Student: The target is a cupin from Hyphomicrobiales, and the site is a patch of its strands and adjoining loops.

The target's sequence is: MTSRLAVVELAGEIGALEGHVLRMSKTTIEAGGSYAPHSHAGRPEVIYVLEGIFTDRRGGTETNYGPGEVISMTDGVTHSIANETDEPVTYISVTVRRP

The starting minibinder is: QIRRIRMKKETLEKLKSVLKNSKGLSRDELGSRVQEVFGADPDLAPDDELASDWYNFLSNKKKSKEELVEFLAEIVAFAEAQ

Structure prediction before any mutation:
């Protein structure tokens, strides 16, 4: 489940970012849930974990992140994400993206 | 105010194809096909409400294949109405 918490329209703020927003969201991945591999080209993202364990898989490497830890995705990152535990993982996502 | 979630035509057509062929798919095959479509579209990243709802619905093993097909049909119908 994803809920949008805040959105800033970037047209008129930074001209090079016309057609983009700065979006803050809260996302929960249920126990055993996963997201297919996806690219962050043109969609930089930073994540702050609130609760649970976030699993990031990129380039054959798996890294687990717990509460208070942060993850960054920049151009060139393609990864899958998962919750491999029996409890939900909840995190804050901040991204620049198309609306 | 965030009312316009416009799905790309290519993505919508792929989802419609999965839905049309869903009778011959297992639950796992259906889930994998939809996840591949979502993963190929940067607008349907995990911070998208629709994609997030699908992934969490799929992860709930109490949801049958038929319930997943119904949810996919709702997604397609919503996207076509935009």
């Amino acid at each position: 489940m994803t809920s949008r918490l805040a959105v800033v329209e970037l047209a008129g703020e930074i001209g090079a970012l016309e057609g983009h927003v700065l979006r803050m969201s809260k996302t929960t991945i249920e126990a055993g849930g996963s997201y297919a591999p996806h690219s962050h080209a043109g969609r930089p993202e930073v994540i702050y974990v609130l609760e649970g364990i976030f699993t990031d898989r990129r380039g054959g490497t798996e890294t687990n992140y717990g509460p208070g830890e942060v993850i960054s995705m920049t151009d060139g990152v393609t990864h899958s994400i998962a919750n491999e535990t029996d409890e939900p993982v909840t995190y804050i996502s901040v991204t620049v993206r198309r609306p | 105010q965030i009312r316009r979630i416009r799905m790309k035509k290519e993505t919508l057509e792929k989802l419609k194809s999965v839905l049309k062929n869903s009778k011959g798919l297992s639950r796992d095959e259906l889930g994998s096909r939809v996840q591949e479509v979502f993963g190929a579209d940067p607008d349907l990243a995990p911070d998208d409400e629709l994609a997030s709802d699908w992934y969490n619905f799929l992860s709930n093993k109490k949801k049958s294949k038929e319930e997943l097909v119904e949810f996919l049909a709702e997604i397609v119908a919503f996207a076509e109405a935009q």

How do the two meet?

Tutor: The binder's second and third helices, and the loop between them, lie against a surface that includes the target's Thr2, Glu30, Tyr35 and arginines 23, 43 and 97. All structures and binding effects here are computed predictions, not laboratory measurements.

Student: What does the first trial, E49L, do?

Tutor: The binder is predicted to bind more weakly. Its Glu49, in the third helix, lies against the target's Thr2 and Arg4 and forms a salt bridge with the arginine. Leucine cannot pair with that charge, which may explain the loss, though the variant has no reliable pose.

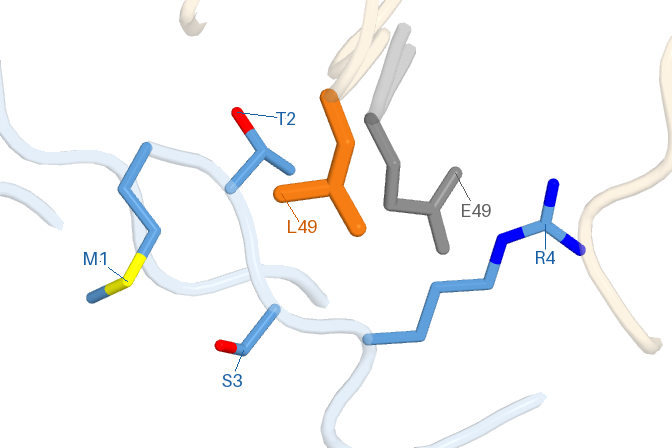
E49L on the earlier pose near target Thr2 and Arg4, with the old side chain gray, the new one orange and target residues blue. Only one of the repeated predictions is pictured each time, with dashes for its possible hydrogen bonds; the text goes by what most predictions agree on, which may be fewer bonds.

Student: And Q35N, in the second helix?

Tutor: Predicted affinity rises, making this the current lead. Gln35 hydrogen bonds to the backbone of target Ser34, whereas the shorter asparagine rests against target Ala36. The binder's Ile2 also picks up the target's Arg4, Val7 and Glu9, so the benefit may arise away from the edit.

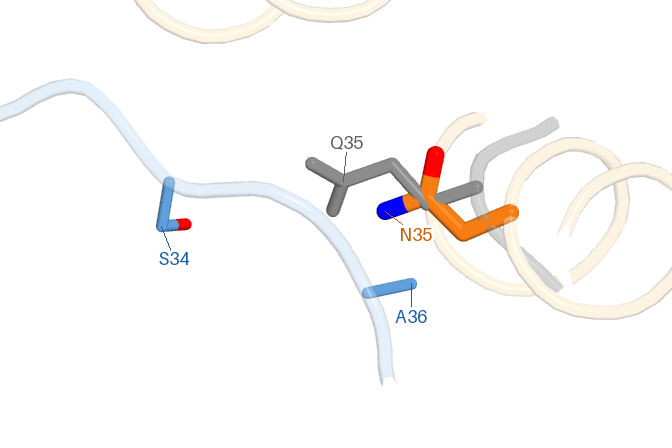
Q35N beside target Ser34 and Ala36.

Student: Next is N35Q/Y55Q/N56H.

Tutor: The modelled interaction gets stronger, and this becomes the current lead. The restored Gln35 bonds to the backbone of target Ser34 and Ala36, while the binder's Ile2 contacts disappear. In the third helix, Gln55 keeps the tyrosine's contact with target Tyr35 but not Ala36. His56 gives up the asparagine's bond to the backbone of target Thr28, still touches target Glu30, now hydrogen bonds to it, and reaches Met1. No edit can be credited alone.

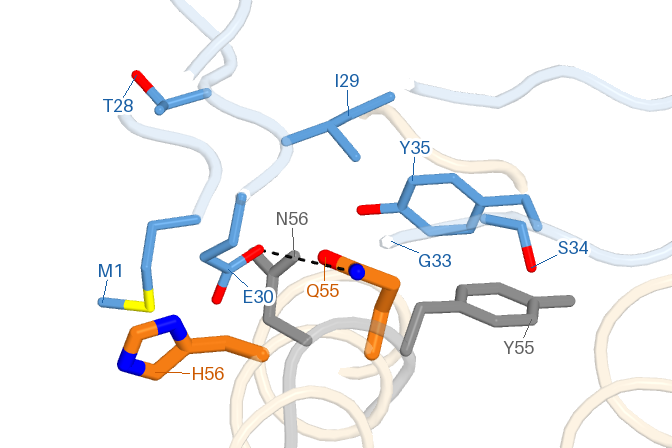
Y55Q and N56H near target Met1, Thr28, Glu30 and Tyr35.

Student: What about E49G?

Tutor: Predicted affinity falls sharply, and no dependable pose emerges. Glu49 only grazes target Thr2 and Arg4 in the current lead, so direct contacts explain little. Glycine may loosen the helix, besides removing a negative charge near the arginine, as leucine does.

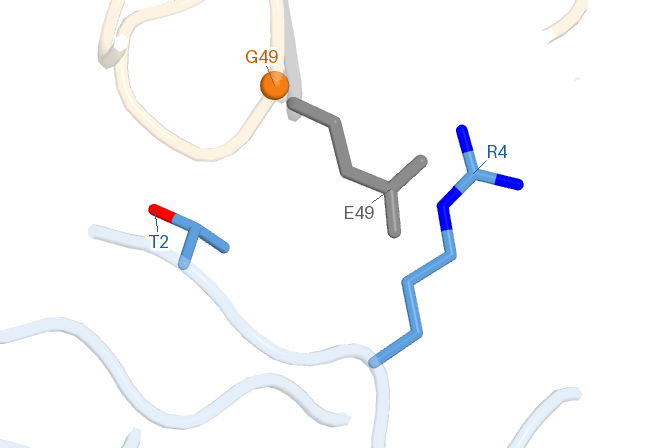
E49G near target Thr2 and Arg4.

Student: How does Q55I fare?

Tutor: It is predicted to bind much more weakly. Isoleucine sits against target Tyr35 just as glutamine does, but the binder's neighboring His56 loses both its packing and its hydrogen bond with target Glu30. Perhaps the branched, nonpolar side chain disturbs this polar corner.

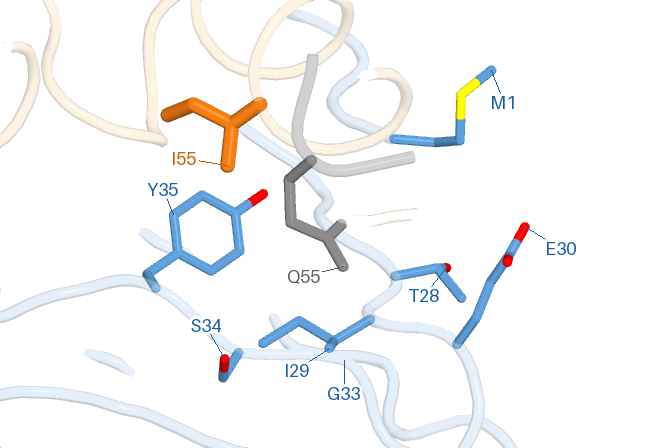
Q55I near target Glu30 and Tyr35.

Student: And G39A, back in the second helix?

Tutor: That is predicted to destabilize the complex severely. Gly39 just brushes the target's Pro37, His38 and Ser39. The alanine variant cannot be placed reliably, but the helix may pass too close to that loop to admit even a methyl group.

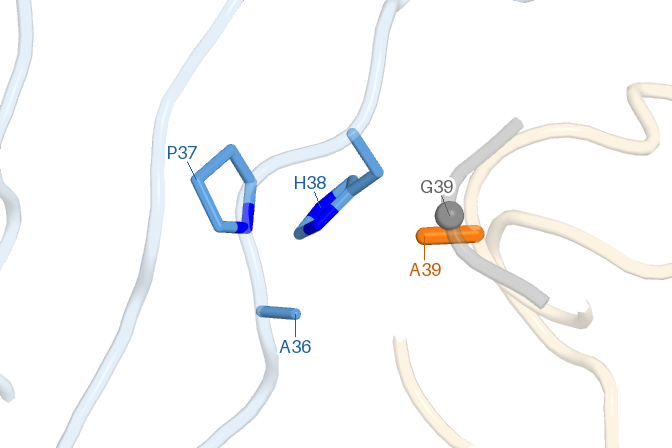
G39A on the earlier pose near target Ala36, Pro37 and His38.

Student: What happens with Q55W?

Tutor: The modelled interaction gets far weaker, leaving the pose uncertain. Tryptophan replaces a flexible amide lying against target Tyr35. Tyrosine occupies this position in the starting design, so a ring can fit, but the larger indole may be too bulky.

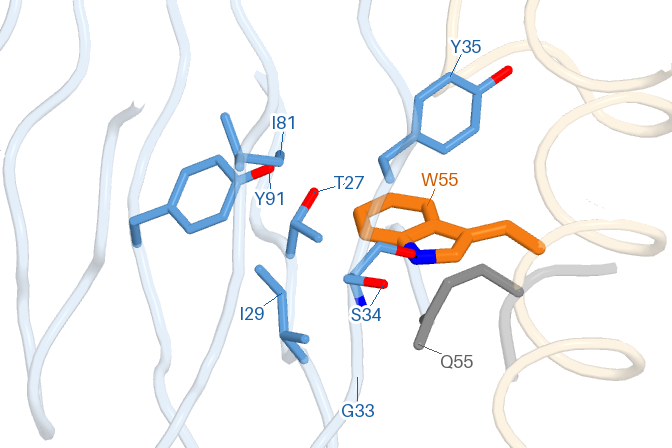
Q55W near target Ile29, Ser34 and Tyr35.

Student: Then comes A45D/P46A/Q55Y.

Tutor: Predicted affinity falls steeply, with no trustworthy pose. In the binder's loop, Ala45 touches target Arg43, while Pro46 nestles against target Tyr35, His38 and Ile81 and makes a backbone hydrogen bond to Thr2. Losing the rigid proline could unsettle that loop, but its effect cannot be separated from the new charge or the tyrosine returning beside target Tyr35.

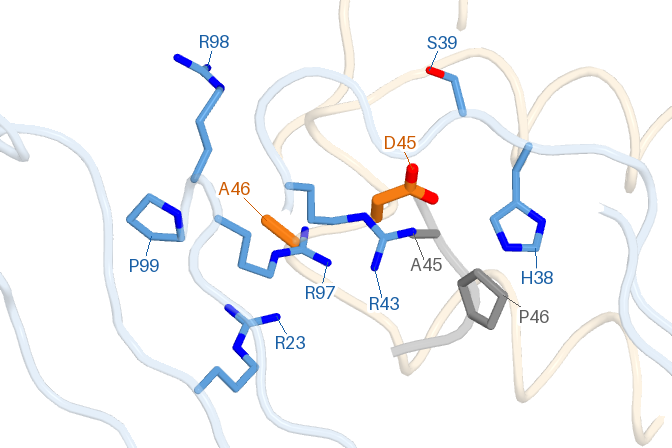
P46A and A45D on the earlier pose near target His38, Arg43 and Arg97.

Student: What does D47N do in that loop?

Tutor: The binder is predicted to bind far more weakly. Asp47 forms salt bridges with target Arg43 and Arg97 and lies against the latter. Asparagine is nearly the same shape but neutral, so the charge probably matters, although the variant's placement is unclear.

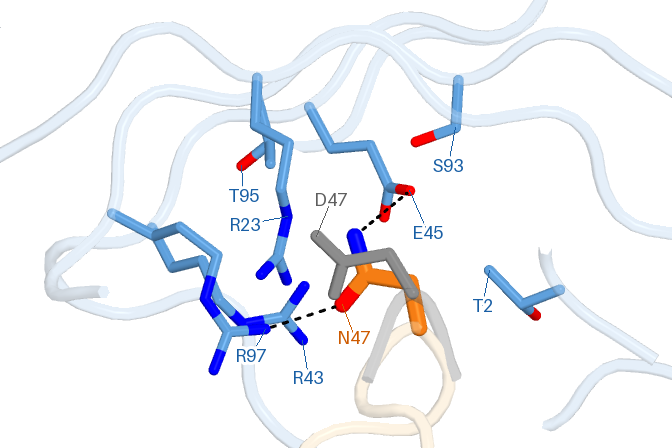
D47N near target Arg23, Arg43 and Arg97.

Student: And A51V, in the third helix?

Tutor: It is predicted to stabilize the complex and is carried forward as the current lead. Alanine hardly reaches target Tyr35, while valine packs against it, plausibly filling a gap beside the ring. The binder's Asp48 also gains salt bridges with target Arg23 and Arg97. That comes despite binder Gln35, Asp43 and Pro46 losing contacts with target Ala36, Arg98 and Ile81, respectively.

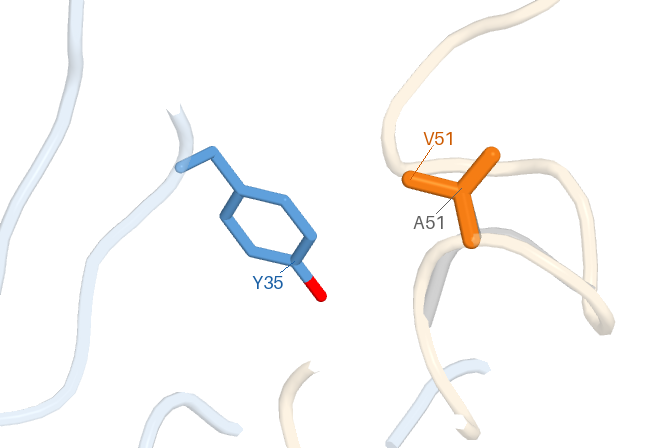
A51V beside target Tyr35.

Student: What about S52P, next door?

Tutor: The modelled interaction gets much weaker. Both residues touch target Met1 and Thr2, but proline lacks serine's hydrogen bond to the Thr2 backbone and may distort the helix. Added contacts from binder Pro46 to target Ile81, and from binder Asp47 to target Arg43 and Thr95, do not compensate.

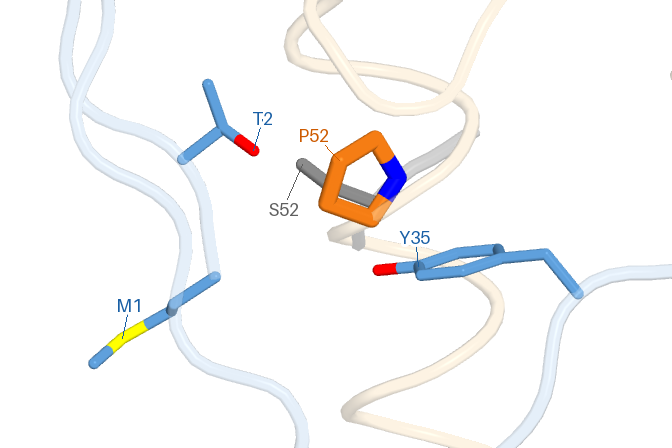
S52P near target Met1, Thr2 and Tyr35.

Student: How does A40L/D43E/Q55D turn out?

Tutor: Predicted affinity falls a long way, and the pose is unresolved. In the current lead, Ala40 skims target Pro37, Asp43 makes a backbone hydrogen bond to target Arg97, and Gln55 bonds to target Glu30 while touching Tyr35. Leucine could crowd the target's loop, or Asp55 could repel Glu30, but no edit is isolated.

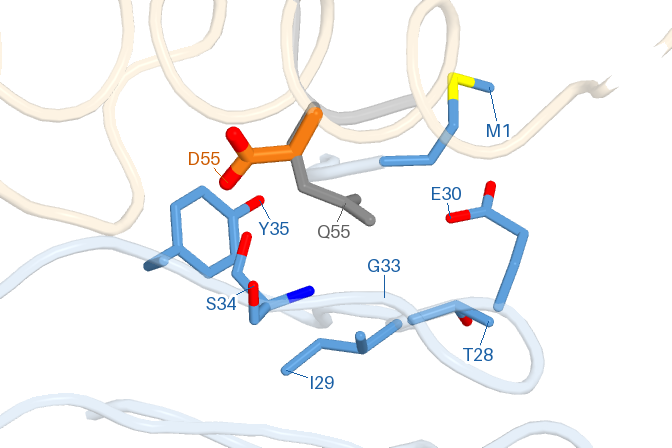
Q55D on the earlier pose near target Glu30 and Tyr35.

Student: What does D47N do with Val51 in place?

Tutor: Again the binder is predicted to bind more weakly, though the drop is less drastic. Asp47 here pairs with target Arg23 and Arg97. Asparagine instead hydrogen bonds to target Ser93 and Arg97, and binder Pro46 regains target Ile81. Neutral hydrogen bonds seem a poor substitute for salt bridges here.

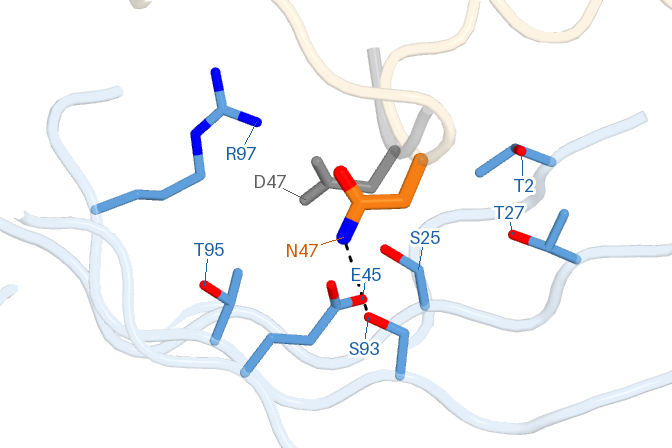
D47N near target Ser93, Thr95 and Arg97.

Student: And A45V?

Tutor: It is predicted to destabilize the complex greatly. Valine keeps alanine's contact with target Arg43 and adds His38, and binder Pro46 reaches target Ile81. However, binder Asp48 loses its salt bridges, Asp47 stops packing against target Arg97, and binder Arg6 comes close to the like-charged target Arg98. The extra bulk probably shifts the loop away from its charged partners.

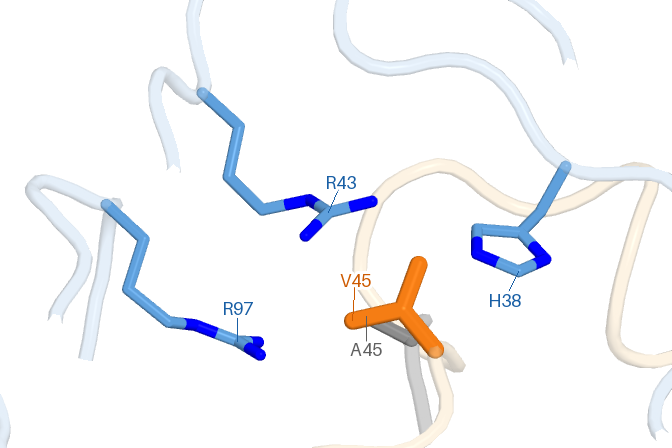
A45V near target His38, Arg43 and Arg97.

Student: What follows from D47E/V51A/Q55F?

Tutor: The modelled interaction gets far weaker, without a credible pose. Glutamate keeps the charge facing target Arg23 and Arg97 but is longer, alanine withdraws valine's bulk from target Tyr35, and phenylalanine cannot make glutamine's hydrogen bond to target Glu30. Any of these could contribute.

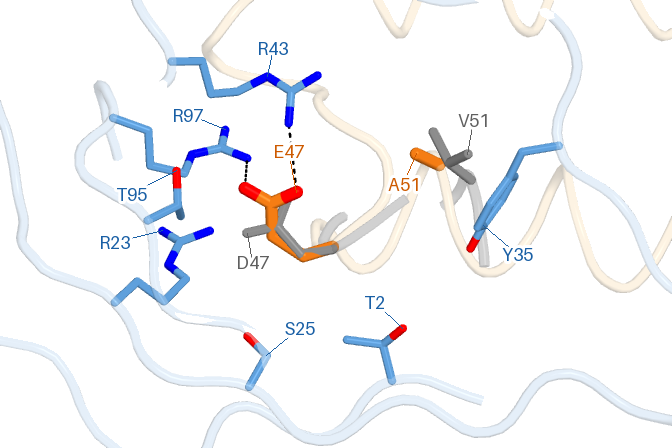
D47E and V51A near target Arg23, Tyr35 and Arg97.

Student: What about D47R?

Tutor: Predicted affinity falls drastically. The variant has no settled placement, but a long, positive side chain now replaces the partner of target Arg23 and Arg97. Repulsion is a likely cause, consistent with the asparagine trials in pointing to a need for negative charge.

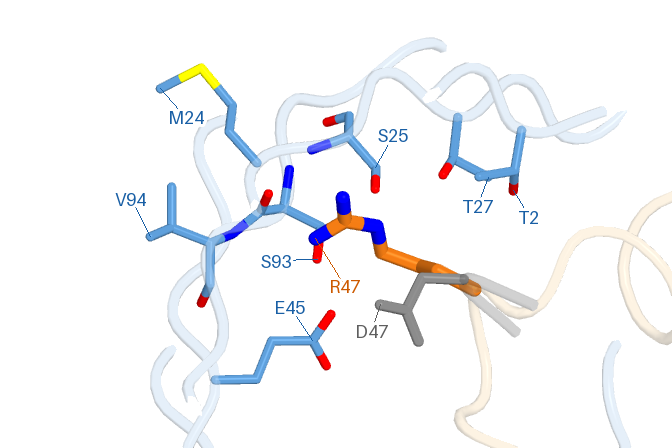
D47R on the earlier pose near target Thr2, Ser25 and Ser93.

Student: And Q35P?

Tutor: That binder is predicted to bind much more weakly. Glutamine's hydrogen bond to the backbone of target Ser34 goes, and proline scarcely meets target Ala36. Asparagine does well earlier without that bond, so proline's disruption of the helix may be the larger problem.

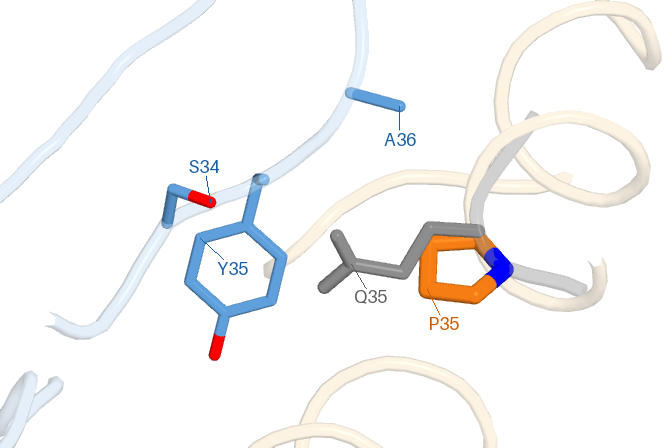
Q35P near target Ser34, Tyr35 and Ala36.

Student: How about P46Y?

Tutor: It is predicted to destabilize the complex considerably. Proline's contacts with target Thr2, Tyr35 and His38 vanish, and tyrosine lies against target Glu45 instead. Binder Ser52 gains a bond to the backbone of target Met1, but Asp47 loses its packing on target Arg97 and Asp48 its salt bridge there. Tyrosine seems too large for proline's niche.

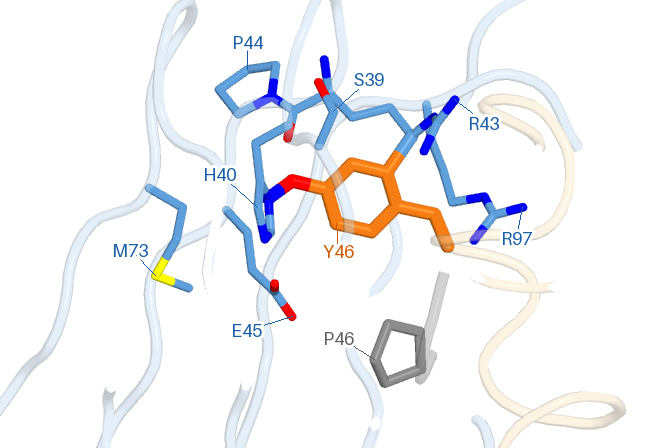
P46Y, with the old binder laid onto the new pose, near target Arg43, Glu45 and Arg97.

Student: And D48G?

Tutor: The modelled interaction gets much weaker, and the pose becomes doubtful. Glycine removes the side chain that forms salt bridges with target Arg23 and Arg97. It may also leave the binder's loop too flexible.

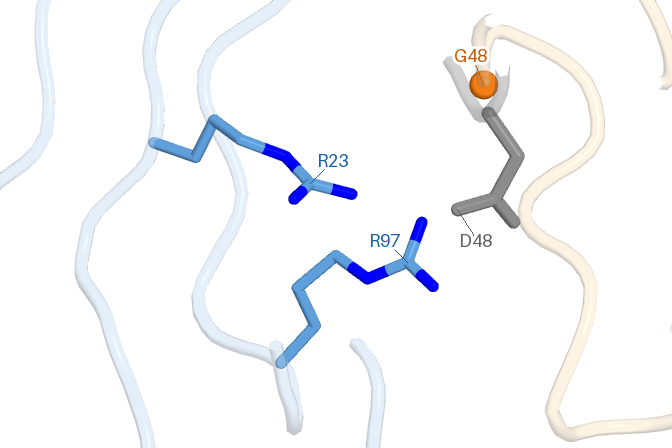
D48G on the earlier pose near target Arg23 and Arg97.

Student: Which design comes out best overall?

Tutor: The one carrying A51V/Y55Q/N56H, which has a confidently modelled interface and is predicted to bind far more tightly than the starting design.

Its sequence is: QIRRIRMKKETLEKLKSVLKNSKGLSRDELGSRVQEVFGADPDLAPDDELVSDWQHFLSNKKKSKEELVEFLAEIVAFAEAQ

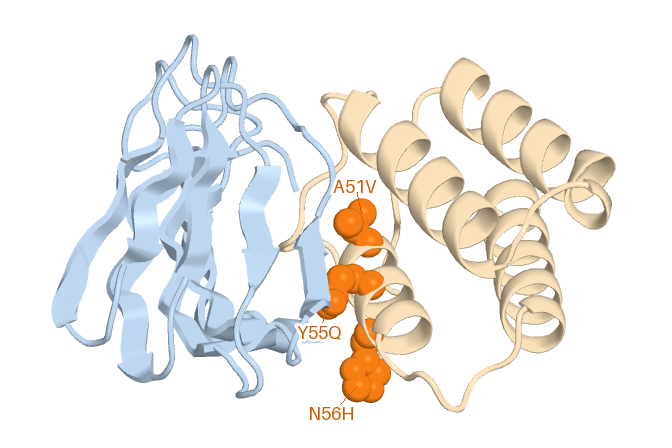
The final complex, with the target pale blue, the binder pale orange and the changed side chains as orange spheres.

Student: So what does this target want from a binder?

Tutor: The predictions favor a compact, acidic loop, with Asp47 and Asp48 facing the target's Arg23 and Arg97. That loop also holds target Arg97 through the backbone of Asp43, and does best with a small Ala45 against target Arg43 and Pro46 against target Tyr35 and His38.

In the third helix, they favor a modest hydrophobic side chain, Val51, on target Tyr35, and Ser52 bonding to the backbone of target Thr2. Polar Gln55 and His56 suit target Glu30, which binder Ser59 also touches, although their separate benefits are unresolved. Glu49 is worth keeping despite its light contact. In the second helix, the preference is for an amide at 35 and glycine at 39.

They argue against removing or reversing the loop's negative charges, adding bulk at binder positions 39, 45 or 46, placing isoleucine or tryptophan at 55, and putting proline at 35 or 52 or glycine at 49. Extra packing appears to pay only when the surrounding salt bridges and hydrogen bonds largely survive.